Designing a minibinder against EngB

The target was the probable GTP-binding protein EngB from the Bacteroidota/Chlorobiota group.

Target sequence: MFETVEFTGSFTDLSSLKNRLPEVVIAGRSNAGKSSFINHITGKAGIARVSSTPGKTRALNYIRIDGAFYFVDLPGYGYAKVSKTERDRWSRFIGEYFKGSEHVRMIIHLVDSRVPGSSHDLEFHEFCSAFSPGYIMLLTKTDKLNQSEMSSAMKAAEKCYPGMKAFRDIFPYTIRSGKFKKHVVNAIRDHLN

Starting binder: MEEKKKLFEEFKERFPKFLERLEELYKELEKSGGNDEDVEERYKNAAIYLDAFVFSFVRKMRR

Folding the sequences together gives this model.
């Protein structure tokens, strides 16, 4: 997986979406590390543009993987220093995306390991678990955690998110190691059929 | 028919949780007098999530 990785386009209007491949949605708060995750797991530096300003990604970014499926990079939610207009635009845009898409196979939900159970993350989790045929959670920003801190973060996430089990549905993820990449790859394969 | 029964049971199980979340956020918004932008955003998102969930259910029932 990730033999070919192609940025297909950035869409602010869903009427422009024409391809009929399975979609794997990448979602999370604006500061959850989505761009770093996409760049790391694909092995393609710069394929997802890293913004220095949280909340600036306001389009759907489609990245075609192996000619077989898309990563769909959603705009981040829940950033504190954004205008009301931008928040309303996010809500309307995401609602239209999920209502209009029959190709969603899986949601990969990135959650900052240092802030488990934030209100935005809990509310999005509740939606994902009810909506998507496949759903996993990645605890990001784990590269600075020792073994004890990692164990605590995984237990905290399991407690915060009903129905989710550590190392079945919740995985730690770090850009410093390829160890957890295999878990994500296996989960994608299981849901692409 | 078994697929539609399973679909309805899943809907019946999950739909009330969406309503509960909306009610909780509405009460939080009332406490703030409508002035908490974070709570307002979350309330709007919860409504959008419910809408997408119901829309998905209706689409699946048409099959």
């Amino acid at each position: 997986m990730f033999e070919t990785v192609e940025f297909t386009g950035s869409f602010t209007d869903l009427s422009s979406l024409k391809n009929r491949l399975p979609e794997v949605v990448i979602a999370g708060r604006s500061n959850a590390g989505k761009s770093s995750f996409i760049n790391h797991i694909t092995g393609k530096a710069g394929i997802a543009r890293v913004s220095s300003t949280p909340g600036k990604t306001r389009a759907l970014n489609y990245i075609r993987i192996d000619g077989a499926f898309y990563f769909v990079d959603l705009p981040g939610y829940g950033y504190a220093k954004v205008s009301k207009t931008e928040r309303d635009r996010w809500s309307r845009f995401i609602g239209e995306y999920f209502k209009g898409s029959e190709h969603v196979r899986m949601i990969i939900h990135l959650v900052d390991s240092r802030v488990p159970g934030s209100s935005h993350d809990l509310e999005f989790h509740e939606f994902c678990s009810a909506f998507s045929p496949g759903y996993i959670m990645l605890l990001t920003k784990t590269d600075k955690l020792n073994q004890s801190e990692m164990s605590s973060a995984m237990k905290a996430a399991e407690k915060c998110y009903p129905g989710m089990k550590a190392f079945r549905d919740i995985f730690p993820y770090t850009i410093r190691s390829g160890k957890f990449k295999k878990h994500v790859v296996n989960a994608i394969r299981d849901h692409l059929n | 028919m078994e697929e539609k029964k399973k679909l309805f049971e899943e809907f019946k199980e999950r739909f009330p949780k969406f309503l509960e979340r909306l009610e909780e956020l509405y009460k939080e918004l009332e406490k703030s007098g409508g002035n908490d932008e974070d709570v307002e955003e979350r309330y709007k998102n919860a409504a959008i999530y419910l809408d997408a969930f119901v829309f998905s259910f209706v689409r699946k029932m048409r099959r």

All structures and outcomes here are computed predictions, and none was tested experimentally.

The first step was Asp38Ser, in the binder's second helix, where the aspartate hydrogen-bonded to the target's His120. The modelled interface deteriorated. Serine, probably too short to reach, made no lasting contact, and the neighbouring binder residues Glu37 and Glu40 lost their salt bridges. The starting binder remained the best design so far.

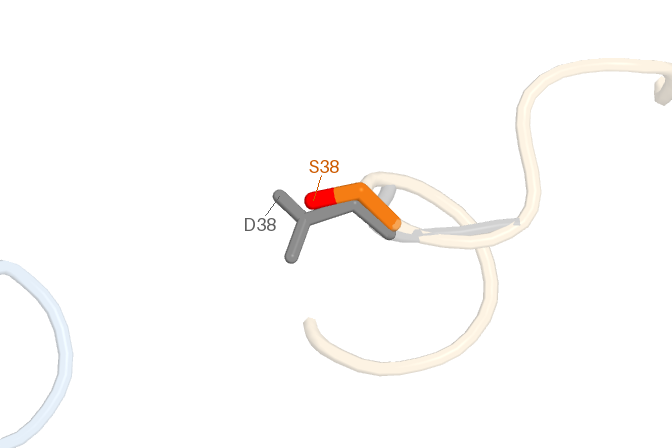
Asp38Ser, with no target residue near enough to draw; close-ups show old side chains in gray, new ones in orange and target residues in blue. Dashes in these pictures mark polar contacts in a single prediction; the description keeps to bonds found in a majority of the models.

Ala52Phe/Ser56Asp changed two second-helix residues that lay against the target's Phe127 and Phe131, respectively. The modelled interface deteriorated here too. Phe52 reached both rings plus Phe98 and Lys99, but Asp56 only grazed Phe131, and the binder's Phe18 lost Phe127. Crowding or a charge beside a nonpolar patch could be responsible.

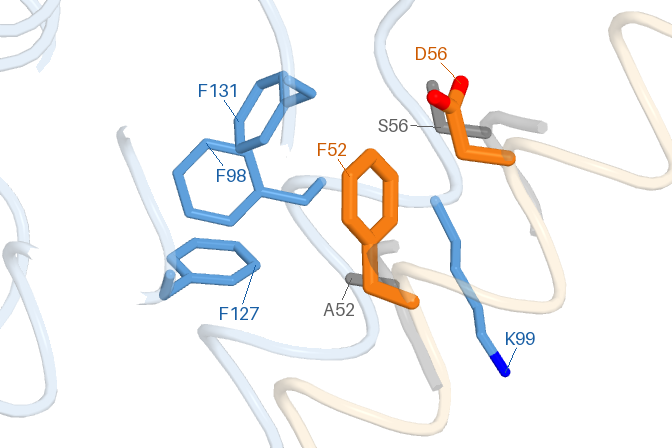
Ala52Phe/Ser56Asp with the target's Phe98, Lys99, Phe127 and Phe131.

Arg42Gln replaced an arginine that hydrogen-bonded to the target's Ser119, rested on His120 and formed a salt bridge with Glu123. A large deterioration of the modelled interface followed, and the binder could not be placed reliably. The shorter, neutral glutamine presumably could not serve all three partners.

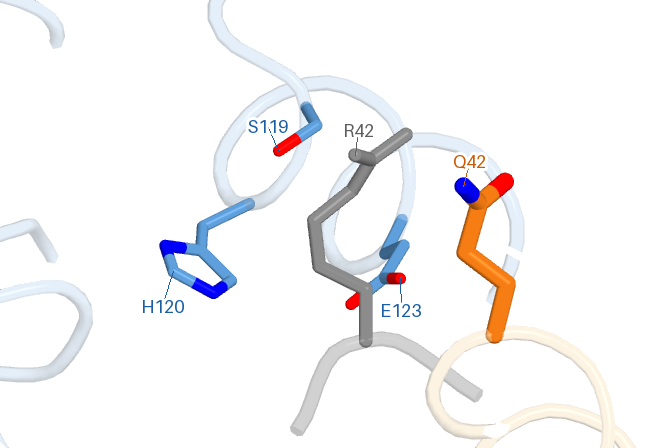
Arg42Gln with the target's Ser119, His120 and Glu123.

Next came Tyr49Ile, at a ring lying against the target's Glu123, Phe124 and Phe127. The modelled interface deteriorated sharply, leaving no trustworthy pose. Isoleucine is hydrophobic, but its short, branched shape may be a poor substitute for a flat ring.

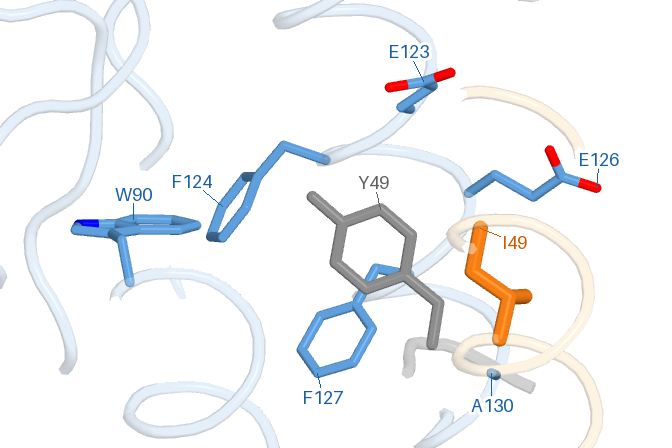
Tyr49Ile with target residues including Glu123, Phe124 and Phe127.

Glu41Phe removed a glutamate that touched the target's His120 and formed a salt bridge with Arg87. The modelled interface improved, making this the best design so far. Phenylalanine kept both neighbours and added Trp90. An aromatic ring can pack against arginine as well as other rings, which apparently outweighed the lost charge pair.

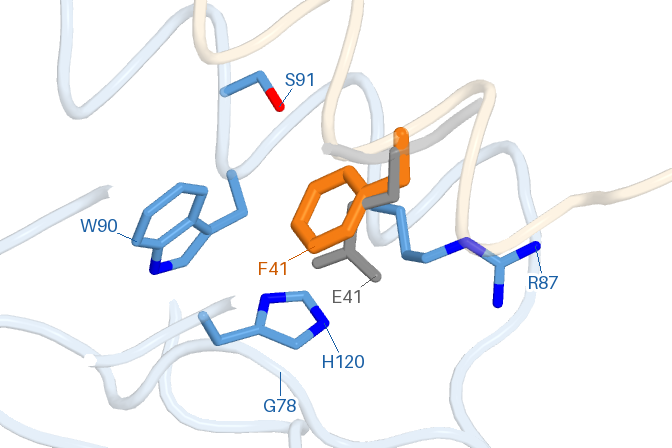
Glu41Phe with target residues including Arg87, Trp90 and His120.

Phe41Gln then exchanged that ring, with its contacts to Arg87, Trp90 and His120, for an amide. The modelled interface deteriorated greatly, so Phe41 stayed. Glutamine touched only Arg87, offering neither the ring's broad surface nor glutamate's complementary charge, which may explain the size of the loss.

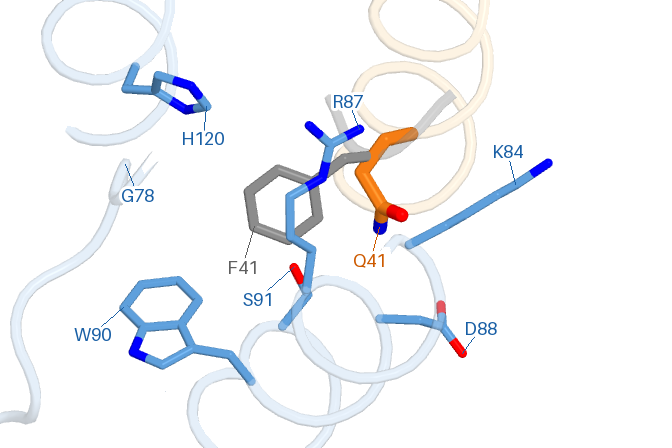
Phe41Gln with target residues including Arg87, Trp90 and His120.

Near the end of the second helix, Arg59His altered a residue that hydrogen-bonded to the backbone of the target's Lys99 and leaned on Glu102. This made the modelled interface deteriorate. Histidine held no stable contact, suggesting that arginine's reach mattered.

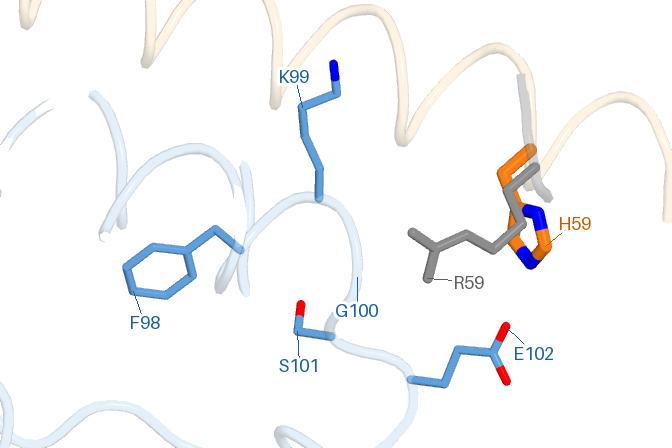
Arg59His with target residues Phe98 through Glu102.

Phe18Tyr/Asn45Trp involved both helices. Phe18, in the first, sat against the target's Phe127 and Ala130, while Asn45 touched Trp90 and hydrogen-bonded to Ser91. The modelled interface deteriorated severely, with no dependable pose. Both replacements were larger and might have crowded their sites, but their effects could not be separated.

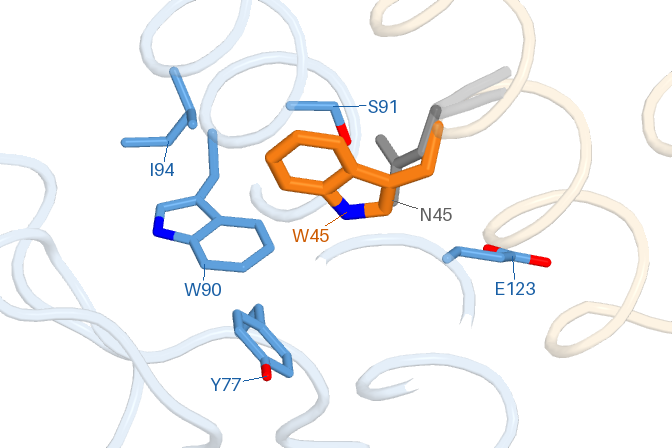
Asn45Trp with target residues including Trp90, Ser91 and Ile94.

Tyr49Glu substituted an acid for the ring resting on the target's Phe124 and Phe127. The deterioration of the modelled interface was large, and the binder's placement became uncertain. A carboxylate would be costly to bury against phenylalanines and might also repel the target's Glu123.

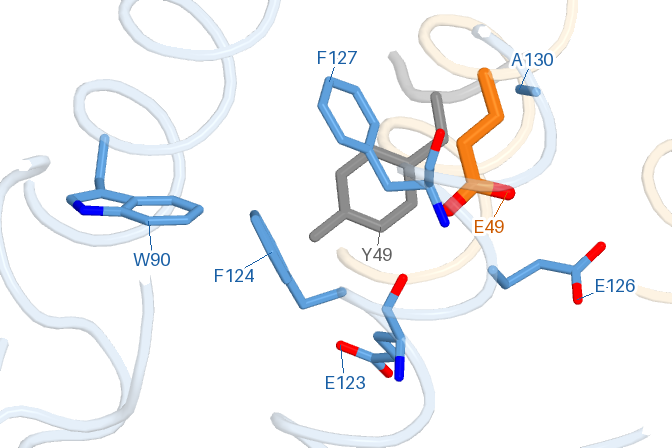
Tyr49Glu with target residues including Glu123, Phe124 and Phe127.

Phe41Glu/Ala52Leu restored the original glutamate in place of the ring touching Arg87, Trp90 and His120, and enlarged the alanine on the target's Phe127. Together they caused the modelled interface to deteriorate. Glu41 hydrogen-bonded to the target's Gly78 backbone but lost Trp90. Leu52 spread across Gly95, Phe98, Lys99, Phe127 and Phe131, while the binder's Asp51 lost its packing on Lys99. Giving up Phe41 could account for the result, leaving leucine's own effect unclear.

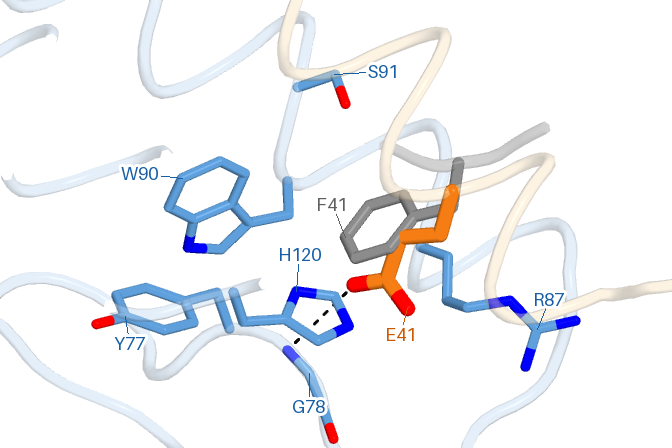
Phe41Glu with target residues including Gly78, Arg87, Trp90 and His120.

Asn45Ile changed only the asparagine that touched the target's Trp90 and hydrogen-bonded to Ser91. The modelled interface deteriorated dramatically, and no credible pose emerged. Isoleucine's side chain cannot hydrogen-bond, so this site probably suited a compact polar group.

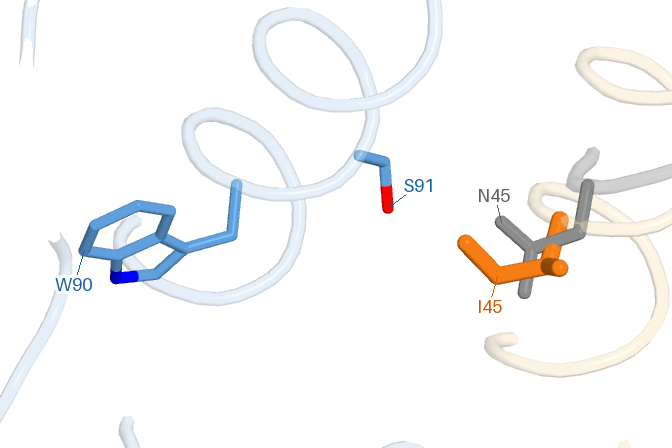
Asn45Ile with the target's Trp90 and Ser91.

Phe18Met replaced the first-helix ring on the target's Phe127 and Ala130 with a flexible chain. There was a steep deterioration in the modelled interface. Methionine kept Phe127 but lost Ala130, and the binder's Arg14 lost its hydrogen bond to the Ser129 backbone. The rigid ring may have helped seat this helix.

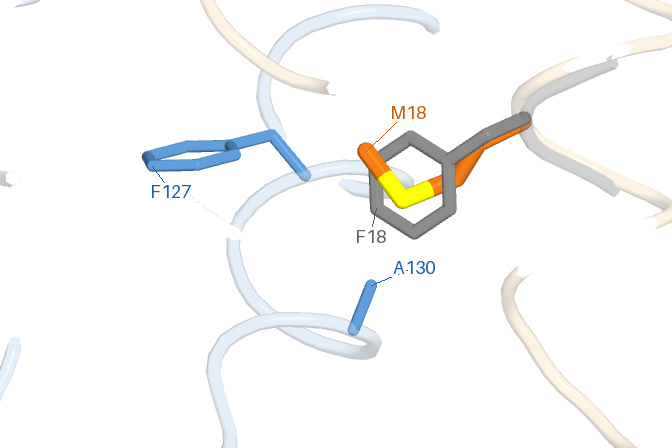
Phe18Met with the target's Phe127 and Ala130.

Glu10Lys reversed the charge of a first-helix residue with no persistent target contact. With it the modelled interface improved, and the mutation joined Phe41 in the best design so far. Lys10 lay against the target's Ala130 and hydrogen-bonded to its backbone, while the binder's Arg14 gained a hydrogen bond to Ser129. Unlike glutamate, lysine can donate to the exposed carbonyls at the end of a target helix, a likely source of the gain.

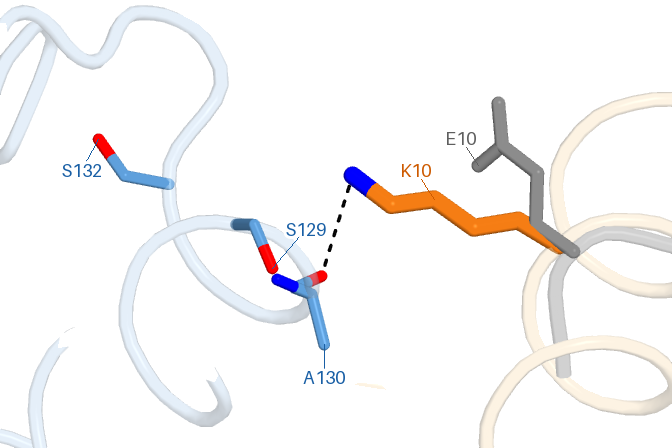
Glu10Lys with the target's Ser129, Ala130 and Ser132.

In Lys44Glu/Tyr49Phe, the original lysine formed a salt bridge with the target's Asp88, despite lying near Lys84, and the tyrosine touched Phe124 and Phe127. The modelled interface deteriorated. Phe49 preserved both ring contacts, whereas Glu44 put a negative charge beside Asp88. That repulsion was a plausible cause, though the missing tyrosine hydroxyl could also have contributed.

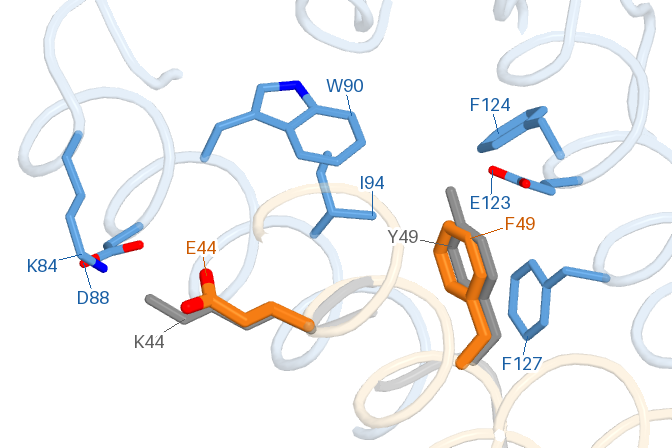
Lys44Glu/Tyr49Phe with target residues including Lys84, Asp88, Phe124 and Phe127.

Leu25Arg/Tyr49Ser changed a first-helix leucine that just brushed the target's Glu123, along with the tyrosine on Phe124 and Phe127. The modelled interface deteriorated heavily, and the pose was unreliable. Losing the ring would fit the earlier results at position 49, but Arg25 was never tried alone.

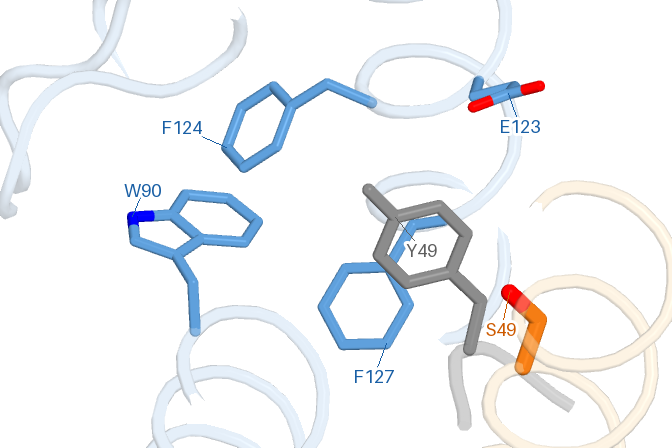
Tyr49Ser with the target's Trp90, Glu123, Phe124 and Phe127.

Tyr49Trp/Arg59Asn enlarged the ring on Phe124 and Phe127 and shortened the arginine, which touched the target's Glu102 and hydrogen-bonded to the Lys99 and Ser101 backbone. The result was a major deterioration of the modelled interface. Trp49 added the target's Trp90 and Ile94, but Asn59 scarcely reached Lys99, and the binder's Lys10 and Arg14 lost hydrogen bonds. The larger ring may have shifted the binder just as an anchor was removed.

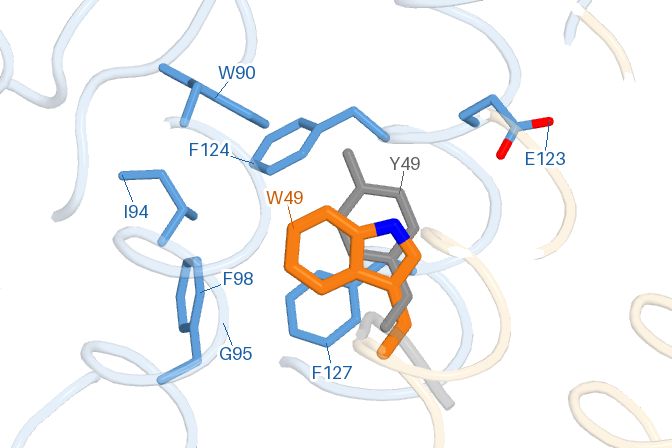
Tyr49Trp with target residues including Trp90, Ile94, Phe124 and Phe127.

Ala46Val/Ile48Ala enlarged a second-helix alanine with no regular target contact and trimmed an isoleucine lying on the target's Ser91. The modelled interface improved, and both mutations were kept. Val46 packed against Glu123, while Ala48 only skimmed Ser91 and Gly95. The binder's Arg14, Lys17 and Phe18 gained contacts with Glu126, although Arg21 lost its salt bridge there and Arg14 and Arg59 each lost a hydrogen bond. Redistributing bulk may have let the helices settle better, but neither mutation could be credited alone.

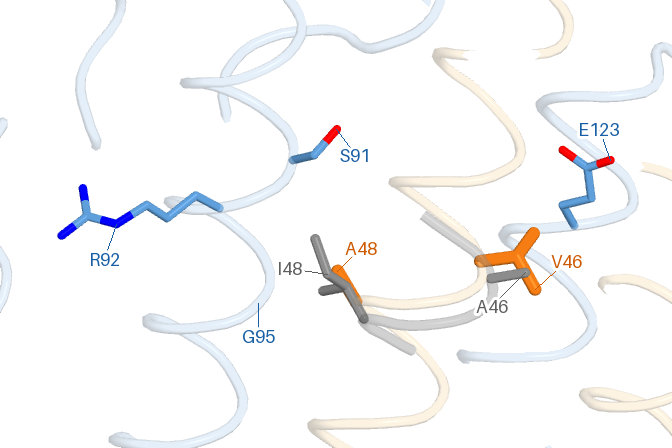
Ala46Val/Ile48Ala with the target's Ser91, Arg92, Gly95 and Glu123.

The best design overall carried Glu10Lys/Glu41Phe/Ala46Val/Ile48Ala. Its modelled interface was confidently predicted and greatly improved over the start.

Final binder: MEEKKKLFEKFKERFPKFLERLEELYKELEKSGGNDEDVEFRYKNVAAYLDAFVFSFVRKMRR

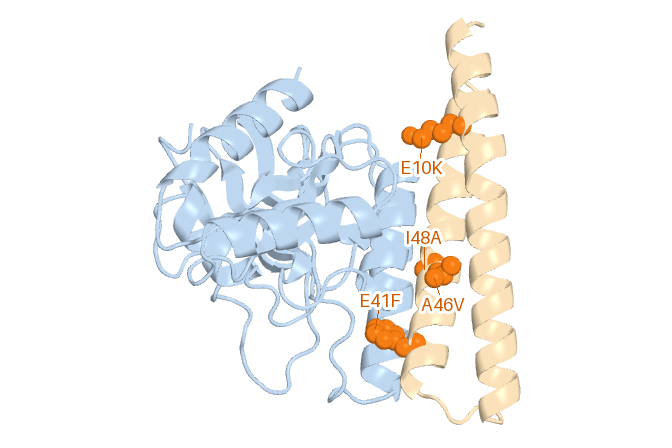
The final complex, with the target pale blue, the binder pale orange and side chains that differ from the start as orange spheres.

Against this target, the predictions favored three aromatic binder residues: Phe41 against Arg87, Trp90 and His120, Tyr49 against Phe124 and Phe127, and Phe18 against Phe127 and Ala130. Around them, they favored polar side chains with the right reach: Arg42 for Ser119 and Glu123, Asn45 for Ser91, Asp38 for His120, Arg59 for the Lys99 backbone and Glu102, and Lys10 for the Ala130 backbone. Evidence for Lys44 opposite Asp88, and for Val46 with Ala48, came only from paired mutations.

The predictions argued against replacing those rings with aliphatic or polar side chains, shortening the polar anchors, or making position 45 hydrophobic. Less certainly, they discouraged acids at binder positions 44 and 56. Extra bulk at positions 49 and 52 added contacts but appeared only in pairs that fared worse, so a new contact was best judged alongside whatever the rest of the binder lost.